# Fitting an antibody to an Arm DNA-binding domain

An arginine on one strand of the target meets both chains of the starting antibody, pairing its charge with aspartates while a valine and a tyrosine lie against it. The target is an Arm DNA-binding domain-containing protein from Pseudomonadota, and the binder is an antibody Fv.

Target sequence: MAVLTDTKARHIKPDDKPLPHGGITGLTLHPSSVKGRGKWVFRYVSPVTQKRRNAGLGTYPEVSIAEAARTARIMCKMASESIAVWHSNRS

Starting design: VH: EVQLVQSGAEVKKPGSSVKVSCKASGYTSLMLTIHWVRQAPGQGLEWIGYIKPYNGNTKYAQKFQGRVTLTSDKSTSTAYMELSSLRSEDTAVYYCARGDLFSPVLDVWGQGTTVTVSS VL: DIQMTQSPSSLSASVGDRVTITCRASEHIYGDLSWYQQKPGKVPKLLIYNADDLEEGVPSRFSGSGSGTDFTLTISSLQPEDVATYYCQHDDLEPPTFGQGTRLEIK

Co-folded model of the target and the binder:
Amino acid sequence: MAVLTDTKARHIKPDDKPLPHGGITGLTLHPSSVKGRGKWVFRYVSPVTQKRRNAGLGTYPEVSIAEAARTARIMCKMASESIAVWHSNRS
Amino acid sequence: EVQLVQSGAEVKKPGSSVKVSCKASGYTSLMLTIHWVRQAPGQGLEWIGYIKPYNGNTKYAQKFQGRVTLTSDKSTSTAYMELSSLRSEDTAVYYCARGDLFSPVLDVWGQGTTVTVSS
Amino acid sequence: DIQMTQSPSSLSASVGDRVTITCRASEHIYGDLSWYQQKPGKVPKLLIYNADDLEEGVPSRFSGSGSGTDFTLTISSLQPEDVATYYCQHDDLEPPTFGQGTRLEIK
């Protein structure tokens, strides 16, 4: 699917709906009160509690689209590794 | 089913230190985050800091920088908060609480540890 | 730091009343707001997370709403066991902070 571009991200307005990244499930850019600025939110399922949670990854444009995506990929990997550790290590 | 069990009440003199333990039991992942929150008598909740036991990373509220140390022992599933240079205004109930892997949604709380600082 | 301001500081209401407690953030936040209930002599308990997601085991009379800077906790029909102090909390940017609390009593 189409990945969020800087052109689209920098025109985000306070009343817009959140903009999905398009390349990473659960990664979205949420509008702020200031035009052209937003908050990166990564929604994931906790491997511990099995509940959906949000994680903030910083603000656009200080955190670029590429940087937010890289961080979200790392978090996906950590969440997957936590599931594997949980199933193999019973305390 | 998941529980956080804290150490018992402490009475301390000004200038001393206190170390509170928080033991996780139940089938809890080692990837959780442990937060510390205190509540002075009749007051609201005040966030102190967190520790991530899986890598030892900590974050402290600026008010507590230099006086608080958070540690953990993964082998015993126990987190510790040490607060030094105690003052009478540090008299409070100190809680540990479980945060999620990447967010501080505090869904499990310890029973609290009363720390009384008096001459 | 983001400051969380709750309104009102305290209130009294009758059993069956609809109760509304508000929380205002000093900066825009999205979905990173939680509500906690602390009954007298008890530890805090998570009620709502992500602004509007009900924690498992919490009665359906509790609901959350809001976005940006203004958030609301609603009790649709107040019950005697709802006597407590209610706190909002954000984690949009570190450190997370709590509102000052809203004390709820029964008339």

Every structure and every shift in binding described here comes from computation, not experiment. Binder residues carry H: or L: for the heavy or light chain, target residues have no prefix, and numbering is sequential along each chain.

At the start, that arginine, Arg53, forms salt bridges with H:Asp100 and H:Asp107. Nearby, H:Leu101 and H:Phe102 cover a largely hydrophobic patch made of Tyr44, Pro47, Met75, Met78 and Ala79. Each step mutates the template, meaning the best design so far.

## The light chain and the strands around Lys39 and Tyr44

Step 1 makes L:Tyr30→Phe, and the variant looks like neither a better nor a worse binder than the template in the prediction. The tyrosine rests against His30 and Pro31, while the phenylalanine keeps His30 and exchanges Pro31 for Lys39 and Val41. The hydroxyl seems dispensable, but the mutation is not kept.

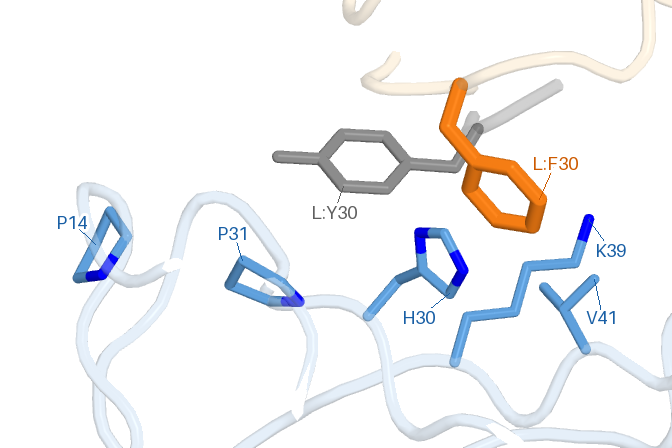
L:Tyr30→Phe, with the old side chain gray, the new one orange, and target residues including His30, Pro31, Lys39 and Val41 blue. In every panel, a dashed line is a polar contact in that particular model; the discussion ignores those that don't recur across predictions.

Step 2 tries H:Ser103→Asp in CDR-H3. Of the two, template and variant, neither is predicted to be the better binder. Serine only grazes Tyr44, Arg53 and Asn54. Aspartate hydrogen-bonds to Tyr44, and a shifted pose adds contacts with Val48 and Met78. Extra contacts need not add up to a gain, and the template stands.

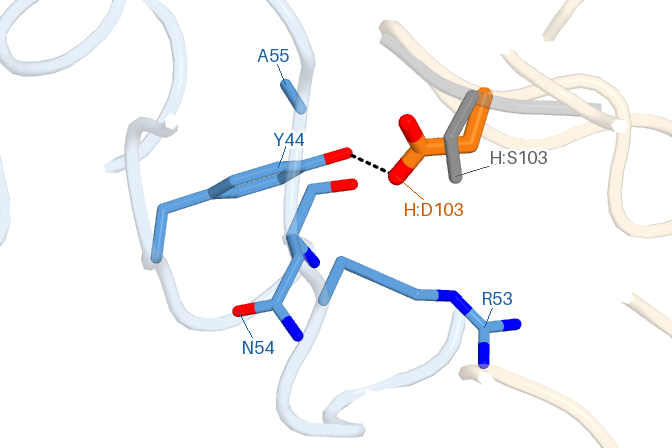
H:Ser103→Asp beside target residues Tyr44, Arg53, Asn54 and Ala55.

Step 3 combines L:Asp32→Phe and L:Asn50→Leu, and the binder's computed hold on the target is about unchanged. A salt bridge to Lys39 and a hydrogen bond to Asn54 give way to packing against both, with the phenylalanine also reaching Val41, Ala55 and Gly56 as the pose moves. The new packing may roughly repay the lost polar bonds. Neither mutation is retained.

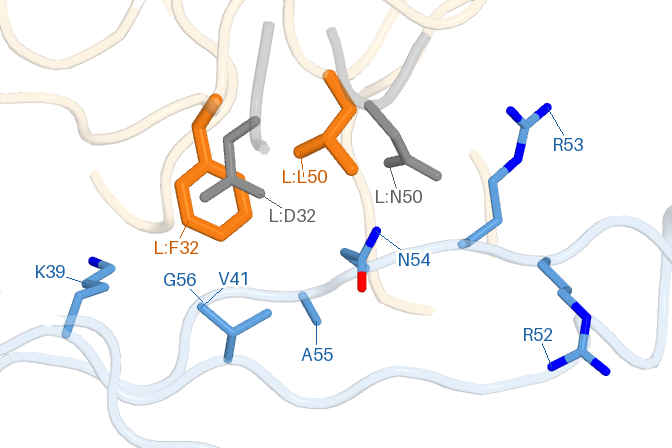
L:Asp32→Phe and L:Asn50→Leu, with target residues including Lys39, Val41 and Asn54.

Step 4 brings together H:Lys52→Asn, H:Ser103→Asn, L:Asp32→Ser and L:Asp91→Asn. This form is predicted to grip the target less tightly. It cannot be placed reliably on the target, so its contacts are unknown. Removing the charge that pairs L:Asp32 with Lys39 could contribute, although step 3 tolerates that loss alongside new packing. All four mutations are dropped.

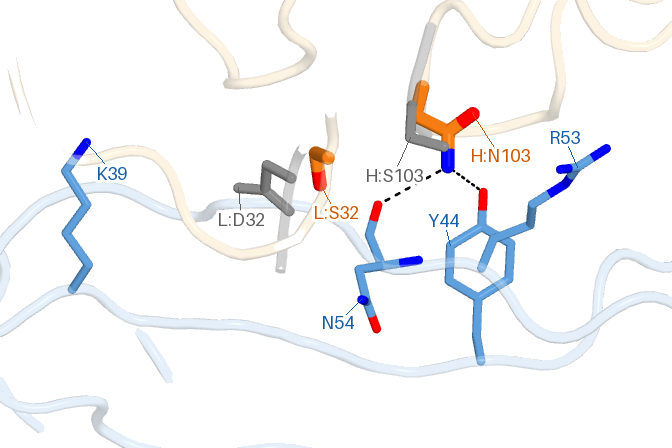
H:Ser103→Asn and L:Asp32→Ser, with target residues Lys39, Tyr44, Arg53 and Asn54.

Step 5 introduces H:Pro53→Val, H:Ser103→Asn, H:Val105→Ile and L:Tyr30→Phe. In this model, they appear to leave the binder better at binding the target. Where serine made only glancing contact, H:Asn103 hydrogen-bonds to Tyr44 and the backbone of Asn54. H:Ile105 leans on Arg53 as the valine did, L:Phe30 moves to Ser32, Gly38, Lys39 and Thr59, and H:Val53, like the proline, has no lasting contact.

Elsewhere, H:Leu30 gains Val85, H:Arg98 gains Val48 and H:Asp100 gains Thr49. No single mutation can take the credit, and all four pass into the new template.

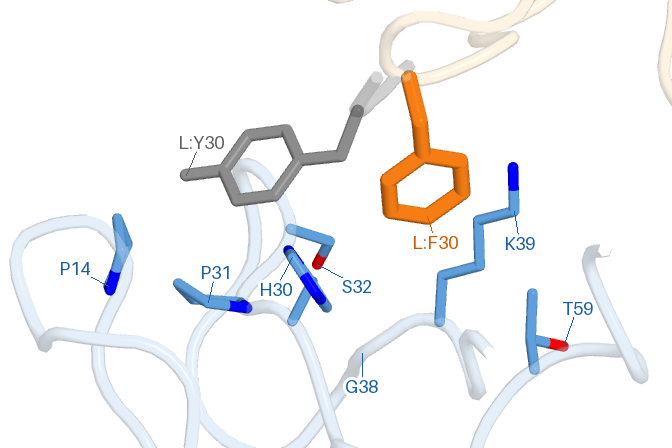
L:Tyr30→Phe among target residues including Ser32, Gly38, Lys39 and Thr59.

Step 6 makes H:Asn103→Ile, which looks like a worse binder than the template in the prediction. Isoleucine lies against Arg53, Asn54 and Ala55, but its side chain cannot replace the hydrogen bonds to Tyr44 and the Asn54 backbone. Although H:Asp100 picks up a bond to Tyr44, the result suggests that this spot prefers an amide to a hydrocarbon of similar size. Asparagine stays.

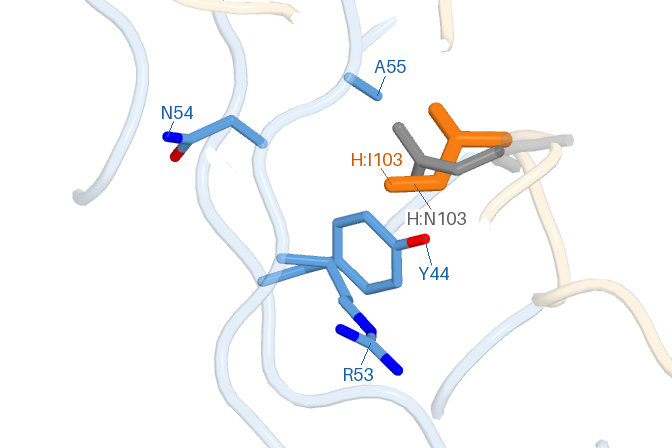
H:Asn103→Ile next to target residues Tyr44, Arg53, Asn54 and Ala55.

## The heavy-chain loops and the target's C-terminal strand

Step 7 tries H:Lys52→Arg in CDR-H2. Between template and variant, the better predicted binder is the variant. Neither side chain touches the target steadily, so local contacts do not explain the gain.

The new contacts arise around CDR-H1: H:Ser25 meets Asn89, while H:Gly26 and H:Thr28 form backbone-to-backbone hydrogen bonds with His87 and Val85, respectively. Such bonds join neighboring strands in a β-sheet, and the arginine may favor this pairing indirectly. The variant becomes the template.

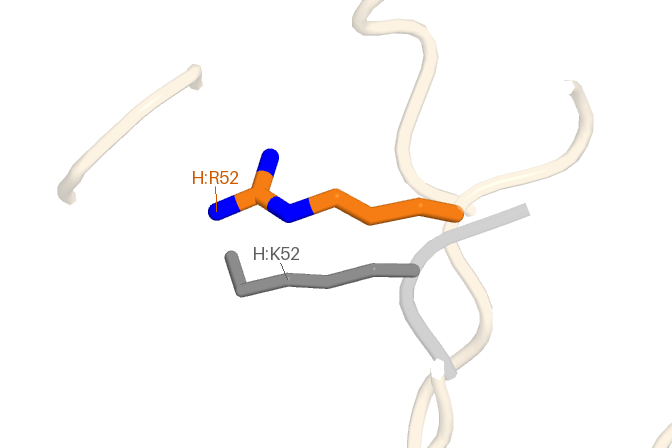
H:Lys52→Arg, with no target residue near enough to be drawn.

Step 8 combines H:Thr28→Ile, H:Leu30→Tyr, H:Met31→Phe and L:Glu55→Tyr, and the binder's modelled hold is far weaker. In the template, H:Thr28 bonds to Val85 and His87, H:Leu30 pairs its backbone with Ile83, and L:Glu55 forms a salt bridge with Lys51. Their replacements lose all of this as the pose shifts, though H:Phe31 settles against Met78. The added rings may disrupt the strand pairing, but that cannot be separated from the lost charge pair. The set is discarded.

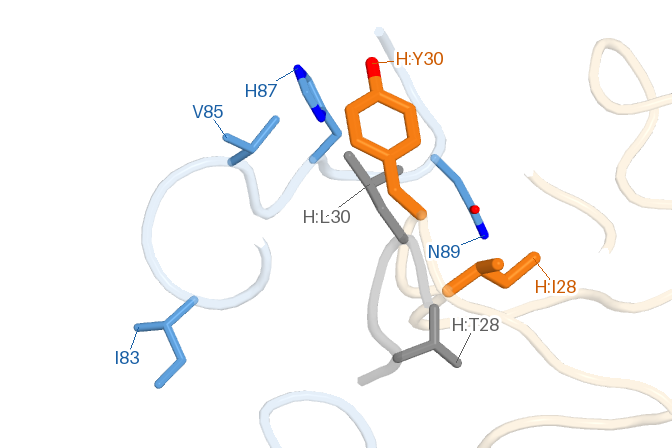
H:Thr28→Ile and H:Leu30→Tyr, with target residues Ile83, Val85, His87 and Asn89.

Step 9 makes H:Gly26→Arg, H:Ser29→Pro, H:Tyr54→Phe and H:Asn103→Ile. This form is expected to grip the target far less tightly. H:Arg26 and H:Phe54 lose their predecessors' hydrogen bonds to His87, H:Pro29 touches Trp86 instead of Val48, and H:Ile103 again trades hydrogen bonds for packing. The binder shifts and H:Thr28 releases Val85. Replacing a flexible glycine and adding a rigid proline plausibly strains CDR-H1, on top of a mutation already unfavorable alone. The template is unchanged.

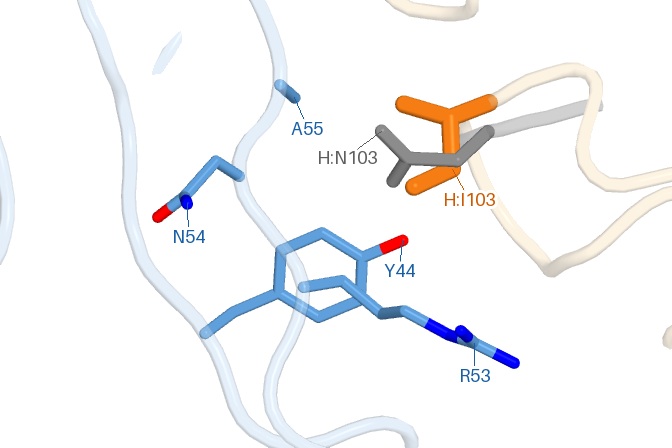
H:Asn103→Ile, shown with the target's Tyr44, Arg53, Asn54 and Ala55.

Step 10 pairs H:Tyr27→Leu with H:Leu101→Thr, which in this model appears to leave the binder far worse at binding. The tyrosine lies against Ala84 and Trp86, and H:Leu101 against Tyr44, Pro47 and Ala79. Neither smaller replacement keeps a stable contact, and the backbone bonds to Val85 and His87 disappear. Hydrophobic bulk probably matters at one or both positions, and both original residues remain.

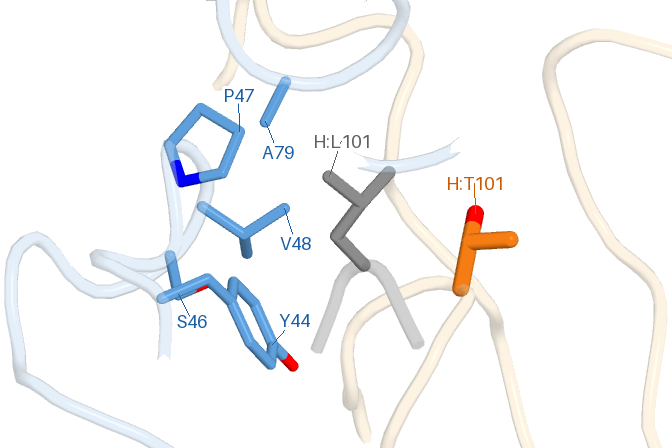
H:Leu101→Thr near target residues including Tyr44, Pro47 and Ala79.

## CDR-H3 and the surface from Tyr44 to Ala55

Step 11 makes H:Arg98→Asn, and the computed variant looks like a much worse binder than the template. Arginine lies along Val48 and hydrogen-bonds to its backbone, whereas the shorter asparagine only brushes Val48 and Thr49. Despite new contacts elsewhere, CDR-H1 loses its backbone bonds to Val85 and His87. The long side chain may help hold the binder where that pairing can form, and it is retained.

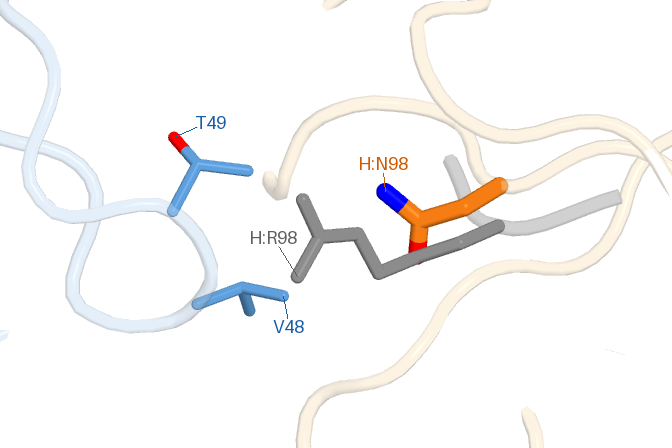
H:Arg98→Asn beside target residues Val48 and Thr49.

Step 12 tries H:Asn103→Met. Of the two designs, the better predicted binder is the template, by a wide margin. Methionine contacts Tyr44, Asn54 and Ala55 without reproducing the amide's hydrogen bonds. The pose changes, and the bonds to Val85 and His87 are lost too. As with isoleucine, nonpolar contact seems a poor substitute, and the mutation is dropped.

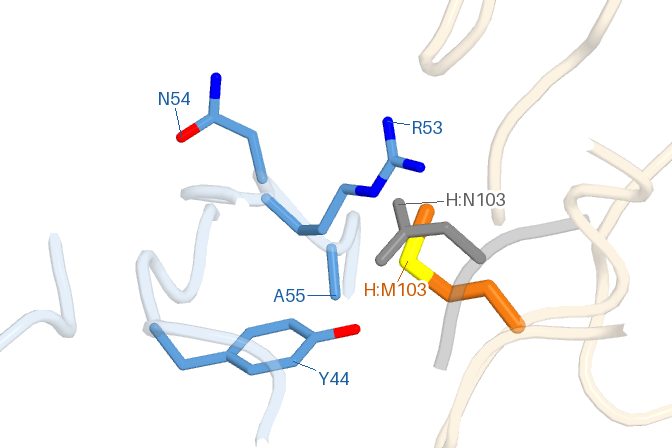
H:Asn103→Met among target residues Tyr44, Arg53, Asn54 and Ala55.

In the H:Asn103→Lys variant of step 13, the predicted hold on the target is far weaker. Lysine skims Tyr44 and Ala55, forming neither of asparagine's bonds, and the displaced binder again lets go of Val85 and His87. Lysine can donate hydrogen bonds, but it may be too long here, and its charge may be unwelcome near Arg53. The template keeps asparagine.

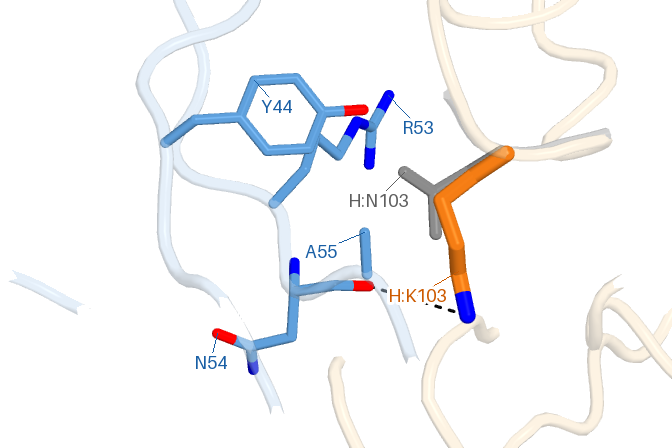
H:Asn103→Lys with the target's Tyr44, Arg53, Asn54 and Ala55.

Step 14 makes H:Asp100→Glu, a form computed to grip the target much less tightly. Glutamate preserves the hydrogen bonds to Ser46 and Thr49 and the salt bridge to Arg53, so its own contacts do not explain the drop. The losses are again the backbone bonds to Val85 and His87. One extra methylene may nudge the binder enough to spoil that pairing, which is a reason to inspect the whole interface after even a conservative mutation. Aspartate stays.

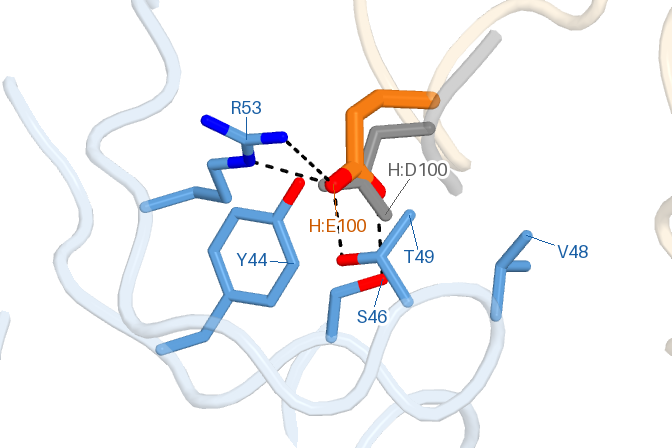
H:Asp100→Glu with target residues including Ser46, Thr49 and Arg53.

## CDR-H1 between Val48 and His87

Step 15 combines H:Thr28→Ile and H:Leu32→Met. In this model, the pair appears to leave the binder better at binding the target. Isoleucine gives up threonine's side-chain hydrogen bonds but keeps the backbone bond to Val85 and nestles against Val85 and His87. Methionine rests on Val48, which leucine hardly reached. H:Arg52 now meets Met78, and H:Tyr54 leaves His87 for Ile83.

Like threonine, isoleucine is β-branched and suits an extended backbone, so the pair may add hydrophobic contact while sparing the strand pairing. Their separate shares are unknown, and both enter the template. H:Thr28→Ile also appears in step 8, showing that a group's outcome is no verdict on each member.

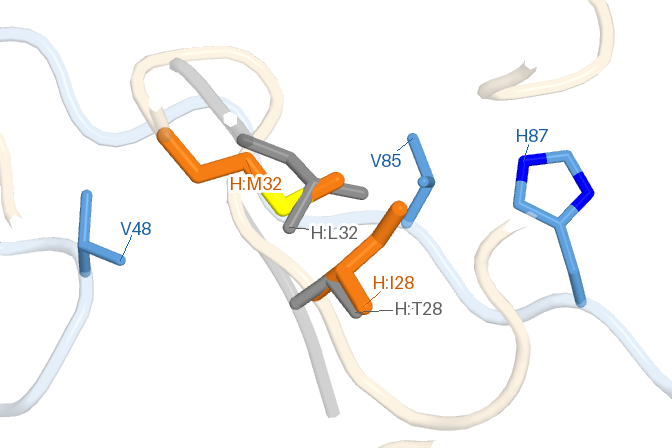
H:Thr28→Ile and H:Leu32→Met beside target residues Val48, Val85 and His87.

Step 16 introduces H:Ser29→Leu, H:Met32→Trp, H:Leu101→Ile and L:Tyr49→Gly, and the modelled variant looks like a far worse binder than the template. Beforehand, H:Ser29 and H:Met32 both touch Val48, H:Leu101 sits on Tyr44, Pro47 and Ala79, and L:Tyr49 grazes Lys51 and Arg53. No trustworthy arrangement emerges for the variant, so crowding around Val48 is only a guess. None of the mutations is kept.

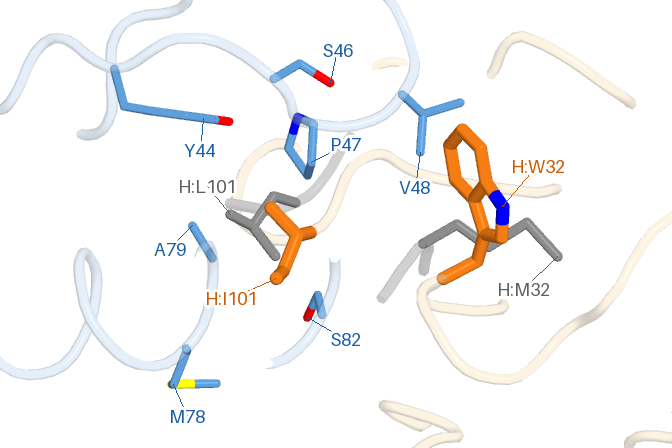
H:Leu101→Ile and H:Met32→Trp, with target residues including Tyr44, Pro47, Val48 and Ala79.

Step 17 pairs H:Gly26→Leu with L:Tyr49→Leu. Of the two designs, the template is by far the better predicted binder. L:Leu49 stays as marginal to Lys51 and Arg53 as the tyrosine. H:Leu26, however, loses glycine's backbone bond to His87, and H:Ile28 comes away from Val85 and His87 as the pose shifts. Together with step 9, this suggests that the pairing needs glycine's small size or flexibility, though neither step isolates it. The template stands.

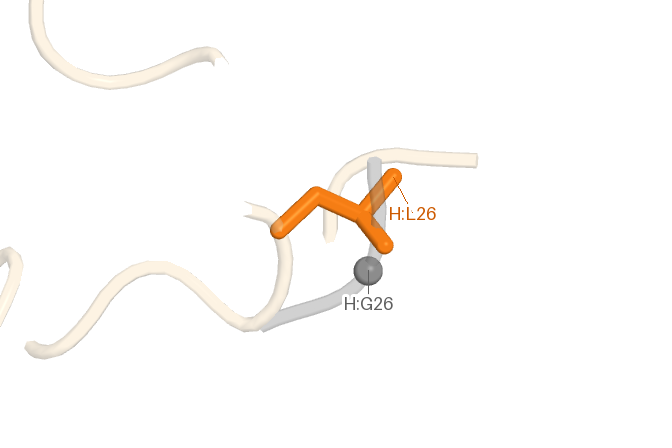
H:Gly26→Leu, with the old binder laid onto the new pose and no target residue close enough to be drawn.

## What the target wants

The best design overall comes from step 15 and is predicted to bind far better than the start, with a confidently modelled interface. It carries H:Thr28→Ile, H:Leu32→Met, H:Lys52→Arg, H:Pro53→Val, H:Ser103→Asn, H:Val105→Ile and L:Tyr30→Phe.

Final design: VH: EVQLVQSGAEVKKPGSSVKVSCKASGYISLMMTIHWVRQAPGQGLEWIGYIRVYNGNTKYAQKFQGRVTLTSDKSTSTAYMELSSLRSEDTAVYYCARGDLFNPILDVWGQGTTVTVSS VL: DIQMTQSPSSLSASVGDRVTITCRASEHIFGDLSWYQQKPGKVPKLLIYNADDLEEGVPSRFSGSGSGTDFTLTISSLQPEDVATYYCQHDDLEPPTFGQGTRLEIK

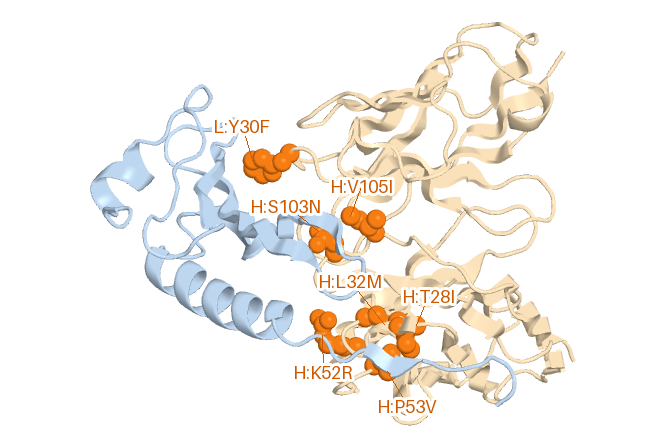
The whole final complex, with the target pale blue, the binder pale orange and the side chains that differ from the start as orange spheres.

In CDR-H3, the predictions favor closely fitted polar side chains: a long H:Arg98 reaching Val48, a short acidic H:Asp100 engaging Ser46, Thr49 and Arg53, and the amide of H:Asn103 linking Tyr44 to the Asn54 backbone. Between them, hydrophobic H:Leu101 and H:Phe102 cover the patch around Tyr44. The light chain offers acids to Lys39 and Lys51 and seems more tolerant near Lys39.

The predictions also favor a CDR-H1 that pairs its backbone with Ile83, Val85 and His87. The best arrangement has a flexible H:Gly26, an aromatic H:Tyr27 against Trp86, aliphatic H:Ile28 and H:Leu30 along the strand, and H:Met32 on Val48, with arginine preferred to lysine at H:52.

They argue against lengthening H:Asp100, shortening H:Arg98, or replacing H:Asn103 with a hydrophobic or positively charged residue. Above all, they disfavor mutations that undo the strand pairing, even when the mutated residue keeps every contact of its own.